# Mutating a minibinder against Brucella suis orotate phosphoribosyltransferase

Target, orotate phosphoribosyltransferase from Brucella suis: MNTDDVLAVFREAGAILEGHFILTSGLRSPVFLQKARVFMHADKTEKLCKALAEKIRAADLGPIDYVVGPAIGGLIPSYETSRHLGVPSVWVERENGVFRLRRFDVPKGARVVIVEDIVTTGLSIRETIDCMKDLGIEVVAAACIVDRSAGKADVGTRLISLAEYEVPAYPADKLPPELAAIPAVKPGSRNI

Starting design, a 63-residue minibinder: SMLEKFRKMKERLKGMDPEELAKNARKIGAEGIELADKADPKDRRQILREIAELMLDVHDEVN

Modelled complex:
Amino acid sequence: MNTDDVLAVFREAGAILEGHFILTSGLRSPVFLQKARVFMHADKTEKLCKALAEKIRAADLGPIDYVVGPAIGGLIPSYETSRHLGVPSVWVERENGVFRLRRFDVPKGARVVIVEDIVTTGLSIRETIDCMKDLGIEVVAAACIVDRSAGKADVGTRLISLAEYEVPAYPADKLPPELAAIPAVKPGSRNI
Amino acid sequence: SMLEKFRKMKERLKGMDPEELAKNARKIGAEGIELADKADPKDRRQILREIAELMLDVHDEVN
Repeated sequence: MNTDDVLAVFREAGAILEGHFILTSGLRSPVFLQKARVFMHADKTEKLCKALAEKIRAADLGPIDYVVGPAIGGLIPSYETSRHLGVPSVWVERENGVFRLRRFDVPKGARVVIVEDIVTTGLSIRETIDCMKDLGIEVVAAACIVDRSAGKADVGTRLISLAEYEVPAYPADKLPPELAAIPAVKPGSRNI
Repeated sequence: SMLEKFRKMKERLKGMDPEELAKNARKIGAEGIELADKADPKDRRQILREIAELMLDVHDEVN
């Protein structure tokens, strides 16, 4: 399964919106990914996560004891990917702004893969790696369904992505003419 | 109004880098709960909705 195949699944779900979107930082983007519209479909989720699991196995990482998903976006993809890998999944969730493995007892020295839905800057994966390091858990790789950075994000380890889909973001005072011609809107959670 | 105060607080997020954006959005969300407690019922519901949207939007942006 290549990038075009993944994007076809996202388009079939109505998860790729085109327009002029105002991000919380003030940056402007011509594309918004509504990934929840993909993961609401179990058949699409299975197809994508099976392919991701195959790519993870092909990376020859040695033993994998757990898949770790950062809450919330990582919960569904990490669980489904772990099902195809034949290993348990766990998640980290924020407590006072810091990711913690508060519901699970994973042995020190366990080997894990972090699975995210979308990588934009890699921040969530880097913070998950910090959590694993504090617990003595070895992160052997990270994986995601879509890397929006086109391989430019530093997630703090090897990143295995199913698709690479560069999504540009522009300062509001430096818009390309074709984007500037489209009325700017703020994407809302009710579109998720 | 409390809703206007909350929306003005969200303006502080413009121009922040990803780590500062995530940290400050969580802080603004917590302050927004305090404003929602002081708001009339319509504005309270709207503030709480906008807190939830802020948390989701920032997560997607910095992930």

The binder starts against two target loops, one carrying Thr24 and Ser25, the other running from Asp117 to Gly122. Its Leu13, Gly15, Leu21, Val58 and Glu61 meet the first, while Pro18, Asp60, Val62 and Asn63 meet the second.

All structures and binding outcomes here are predictions, untested by experiment. Each design is compared with the parent, the best design up to that point.

## 1. M16Y + N63L

M16Y + N63L gives a poorer predicted binder, with no reliable pose. In the parent, the binder's loop residue Met16 only grazes target Ser25. Its terminal Asn63 hydrogen-bonds to target Glu116, Asp117, Ser124 and the Ile118 backbone. A leucine side chain cannot make such bonds, which is a plausible cause, but the effects of the two mutations cannot be separated.

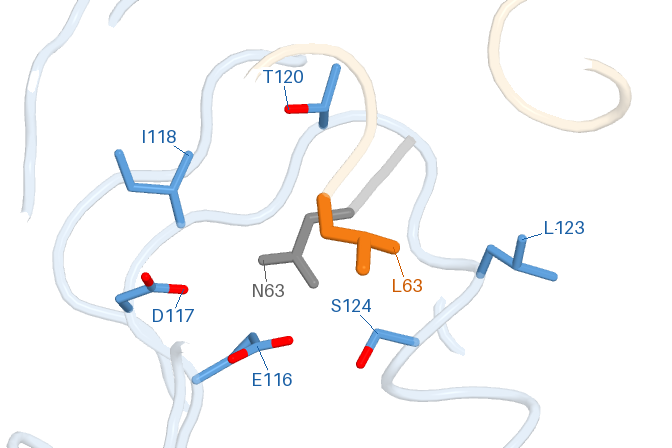
N63L beside target Glu116, Asp117, Ile118, Thr120, Leu123 and Ser124, with the old side chain gray, the new one orange and target residues blue. The close-ups each come from a single predicted structure, whose polar contacts are dashed; the description keeps to bonds found in a majority of the models.

## 2. L54F

The L54F design underperforms in silico. Leu54, in binder helix 3, has only marginal contact with target Thr24, and the phenylalanine variant cannot be placed with confidence. The ring may be too bulky here, though so light a contact does little to explain the loss.

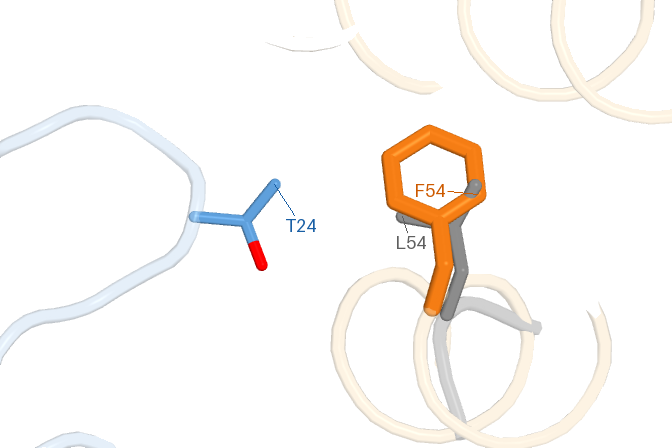
L54F beside target Thr24.

## 3. K14I

K14I makes a better predicted binder and becomes the parent. The binder's loop residue 14 brushes target Thr24 and Ser25 as either lysine or isoleucine, so the contacts do not explain the gain. One possibility is that a β-branched side chain steadies the loop next to Gly15, which pairs backbone to backbone with target Ser25.

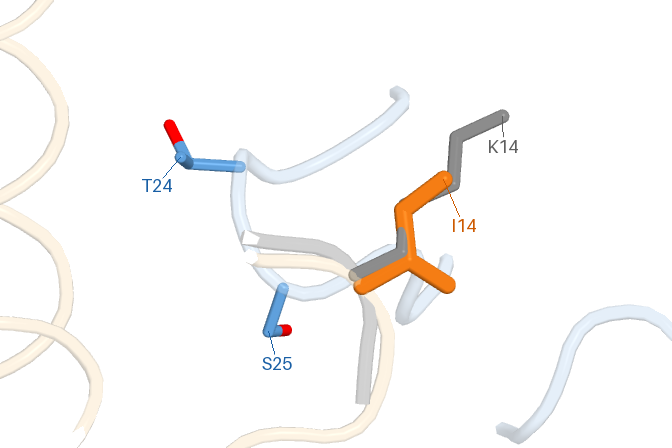
K14I beside target Thr24 and Ser25.

## 4. L21V

With L21V, the design is a poorer predicted binder. Leu21, in binder helix 2, rests against target Ser25, and valine touches both Thr24 and Ser25. Salt bridges also appear from binder Arg26 to target Glu127 and from binder Glu53 to target Arg190. These additions do not rescue the design, suggesting that leucine's particular shape matters more.

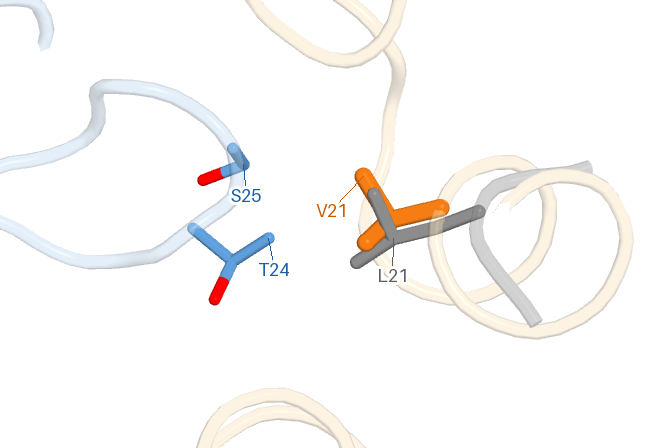
L21V beside target Thr24 and Ser25.

## 5. L13Q

L13Q underperforms by a wide margin in silico. Leu13, in binder helix 1, packs against target Thr24, and with glutamine the model finds no dependable binding pose. A polar amide is probably a poor substitute for a hydrophobic side chain against the threonine.

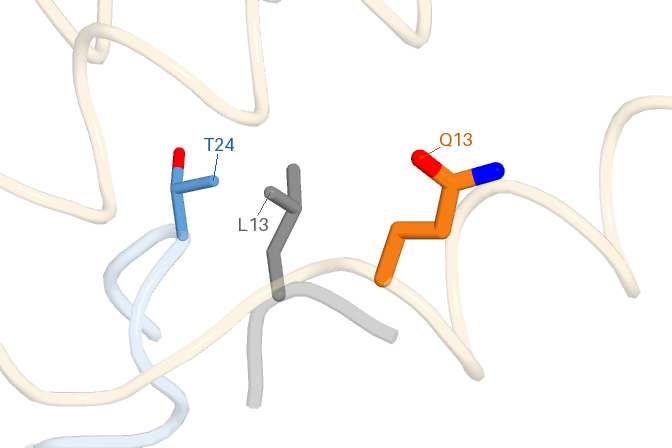
L13Q, laid onto the parent's pose, beside target Thr24.

## 6. E61L

E61L yields a much poorer predicted binder. Glu61, in binder helix 3, lies against target Leu23 and Ser25 and hydrogen-bonds to the Ser25 side chain and the backbone of Thr24 and Ser25. Leucine has no polar group to offer this loop, and the pose becomes uncertain. The carboxylate appears to be an anchor.

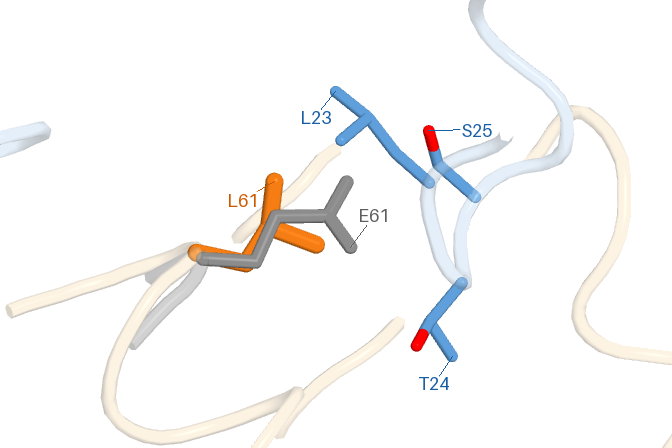
E61L beside target Leu23, Thr24 and Ser25.

## 7. E53G

Predicted binding is essentially unchanged by E53G, and the parent stays. Glu53, in binder helix 3, has no consistent target contact, and glycine only skims target Arg190. The glutamate seems to contribute little.

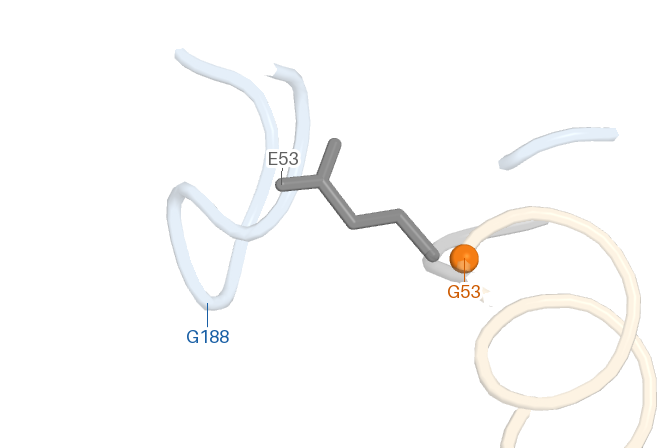
E53G beside target Gly188.

## 8. R26T

R26T performs on a par with the parent in silico and is not kept. Arg26, in binder helix 2, touches target Gly97 but sits near the like charge of target Arg94. Threonine makes no lasting contact, so any relief from repulsion may be offset by lost packing.

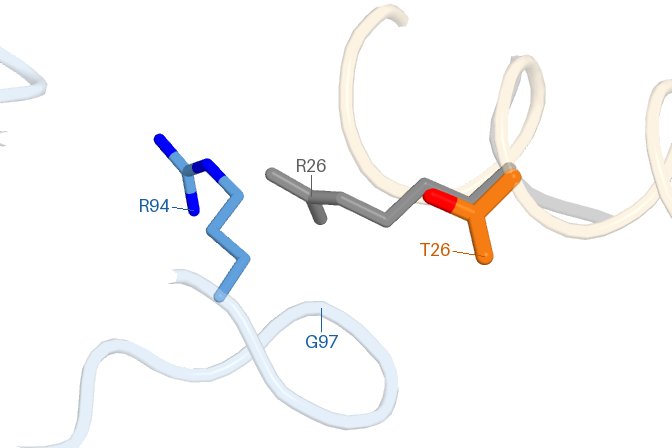
R26T beside target Arg94 and Gly97.

## 9. L13N

The L13N design is a poorer predicted binder. Asparagine gives up the packing of binder Leu13 against target Thr24. The backbone bond from binder Gly15 to target Ser25 also disappears, as does the packing of binder Pro18 and Glu19 on target Thr121 and Leu123.

In exchange, binder Ile14 settles on Thr24, and binder Leu56 and Asn63 gain backbone bonds to target Arg190 and Thr121, respectively. Together with L13Q, this suggests that hydrophobic packing at position 13 helps seat the surrounding segment.

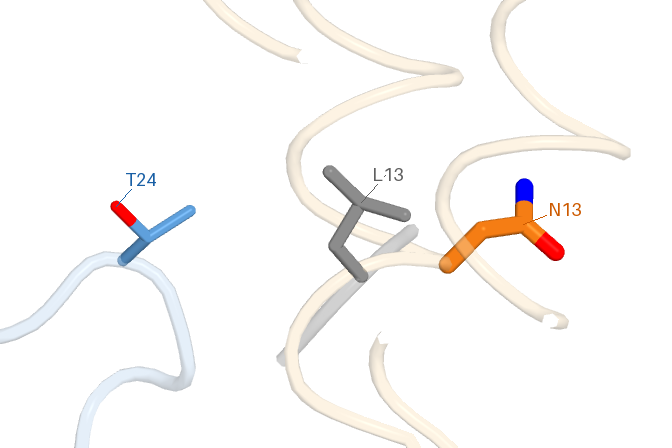
L13N beside target Thr24.

## 10. L21I

In silico, L21I heavily underperforms the parent. Isoleucine at binder position 21 touches target Thr24 as well as Ser25, and binder Glu61 gains packing and a hydrogen bond with Thr24. The contacts do not account for so large a drop. Like valine, isoleucine branches at the β-carbon, which may suit this helical position less well than leucine's shape.

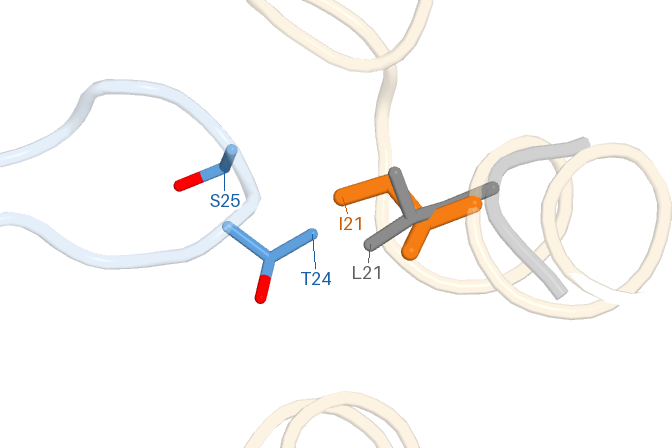
L21I beside target Thr24 and Ser25.

## 11. I33D + E53D

I33D + E53D outperforms in silico, and both mutations pass into the new parent. Neither position 33 in binder helix 2 nor position 53 in helix 3 holds a steady target contact before or after. The added negative charge or a subtle shift in the binder's fold could matter, but the contacts offer no explanation, and neither mutation can be credited alone.

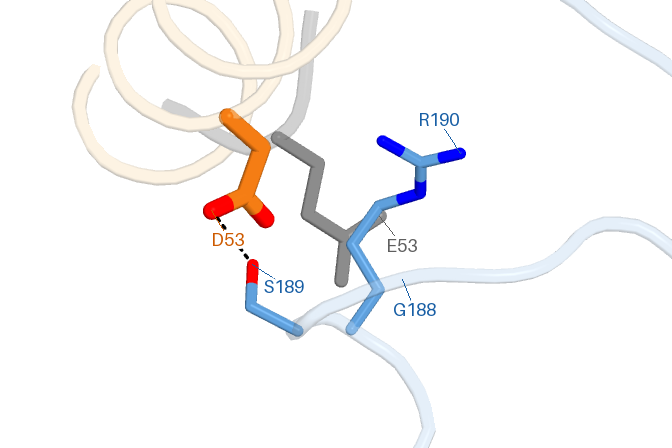
E53D beside target Gly188, Ser189 and Arg190.

## 12. L56E

L56E leaves predicted binding about level, so the parent is retained. Leu56, in binder helix 3, has no regular target partner. Glutamate forms a salt bridge with target Arg190, as does binder Asp53 in this design. These pairs may gain little over the interactions their charges already make with water.

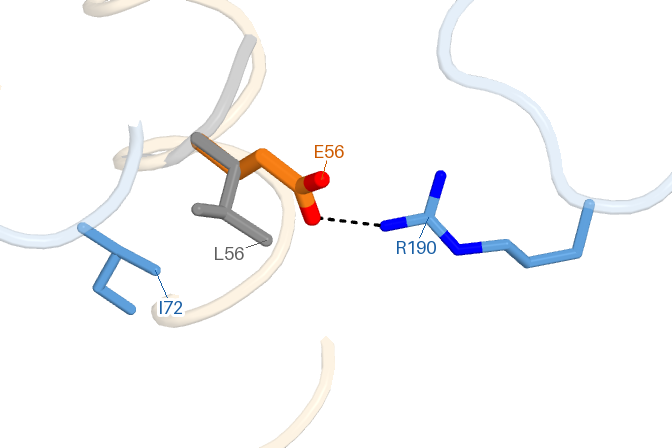
L56E beside target Ile72 and Arg190.

## 13. K5E

K5E makes no appreciable difference in silico and is not carried forward. Position 5, in binder helix 1, stays clear of the target as either lysine or glutamate, which probably explains why reversing its charge is tolerated.

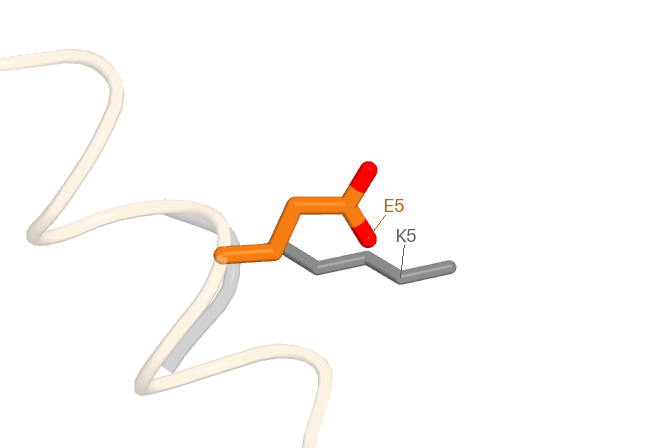
K5E, with no target residue close enough to be drawn.

## 14. D60W

D60W produces a better predicted binder, which becomes the parent. Asp60, in binder helix 3, forms a salt bridge with target Lys35 and a backbone hydrogen bond with target Thr120. Tryptophan gives up the salt bridge, keeps the Thr120 bond and adds a backbone bond to target Arg148. It also packs against target Phe32, Leu33, Ile118, Arg148 and Val167.

Next door, binder His59 gains packing and a hydrogen bond with target Asp117, while binder Asn63 loses its bond to that residue. Binder Arg26 shifts its packing from target Gly97 to Arg94. The likeliest source of the gain is the large indole ring covering a mostly hydrophobic patch that aspartate leaves unused.

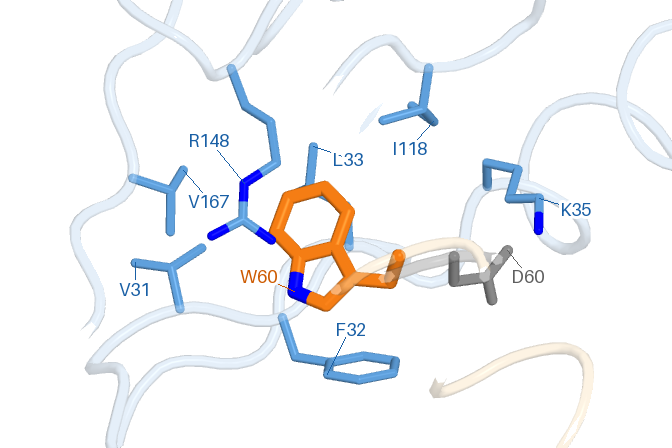
D60W beside target Val31, Phe32, Leu33, Lys35, Ile118, Arg148 and Val167.

## 15. L21Y

L21Y underperforms in silico. Binder Leu21 contacts both target Thr24 and Ser25 in the current parent, and tyrosine does the same. Around it, binder Leu13 and Val58 lose their packing on Thr24, and binder Pro18 leaves target Thr121. Binder Leu54 now meets Thr24, while binder Asp57 touches target Leu23 and bonds to the Thr24 backbone. The ring seems to rearrange the interface, again pointing to a close fit for leucine.

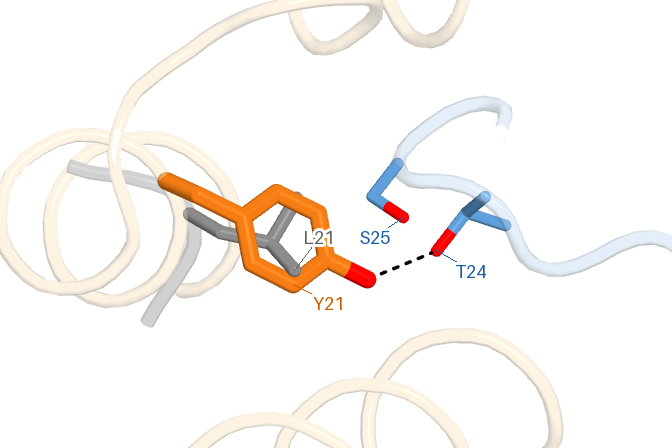
L21Y beside target Thr24 and Ser25.

## The resulting design

The best design is design 14, carrying K14I + I33D + E53D + D60W. It is a far better predicted binder than the starting design, and its interface is modelled with confidence.

Final sequence: SMLEKFRKMKERLIGMDPEELAKNARKIGAEGDELADKADPKDRRQILREIADLMLDVHWEVN

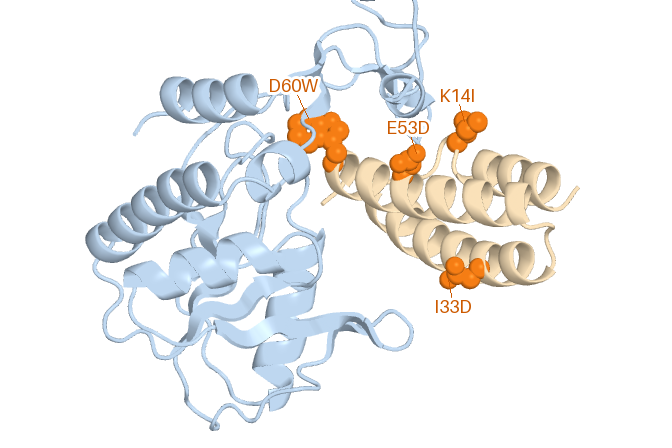
The final complex, with the target pale blue, the binder pale orange and the side chains that differ from the start as orange spheres.

## What this target wants

At the target's Thr24–Ser25 loop, the predictions favor hydrophobic packing combined with specific hydrogen bonds. Binder Leu13, Leu21 and Val58 supply the packing, and Glu61 and the Gly15 backbone supply the bonds. Isoleucine is preferred to lysine at position 14.

At the binder's C-terminal end, they favor a large aromatic residue, Trp60, against the patch around target Phe32, Leu33, Ile118 and Val167. Its neighbors provide polar contacts: binder His59 to target Asp117, the Val62 backbone to target Thr121, and Asn63 to target Glu116, Ser124 and the nearby backbone. Asn63 looks worth keeping, though it is replaced only alongside Met16. Likewise, binder Asp33 and Asp53 are supported only as a pair.

The predictions argue against polar amides at binder position 13, β-branched residues or tyrosine at 21, phenylalanine at 54 and leucine at 61. Extra salt bridges to target Arg190 bring no evident benefit, nor does removing the like charge beside target Arg94. Side-chain shape and well-placed hydrogen bonds appear to matter more here than additional charge pairs.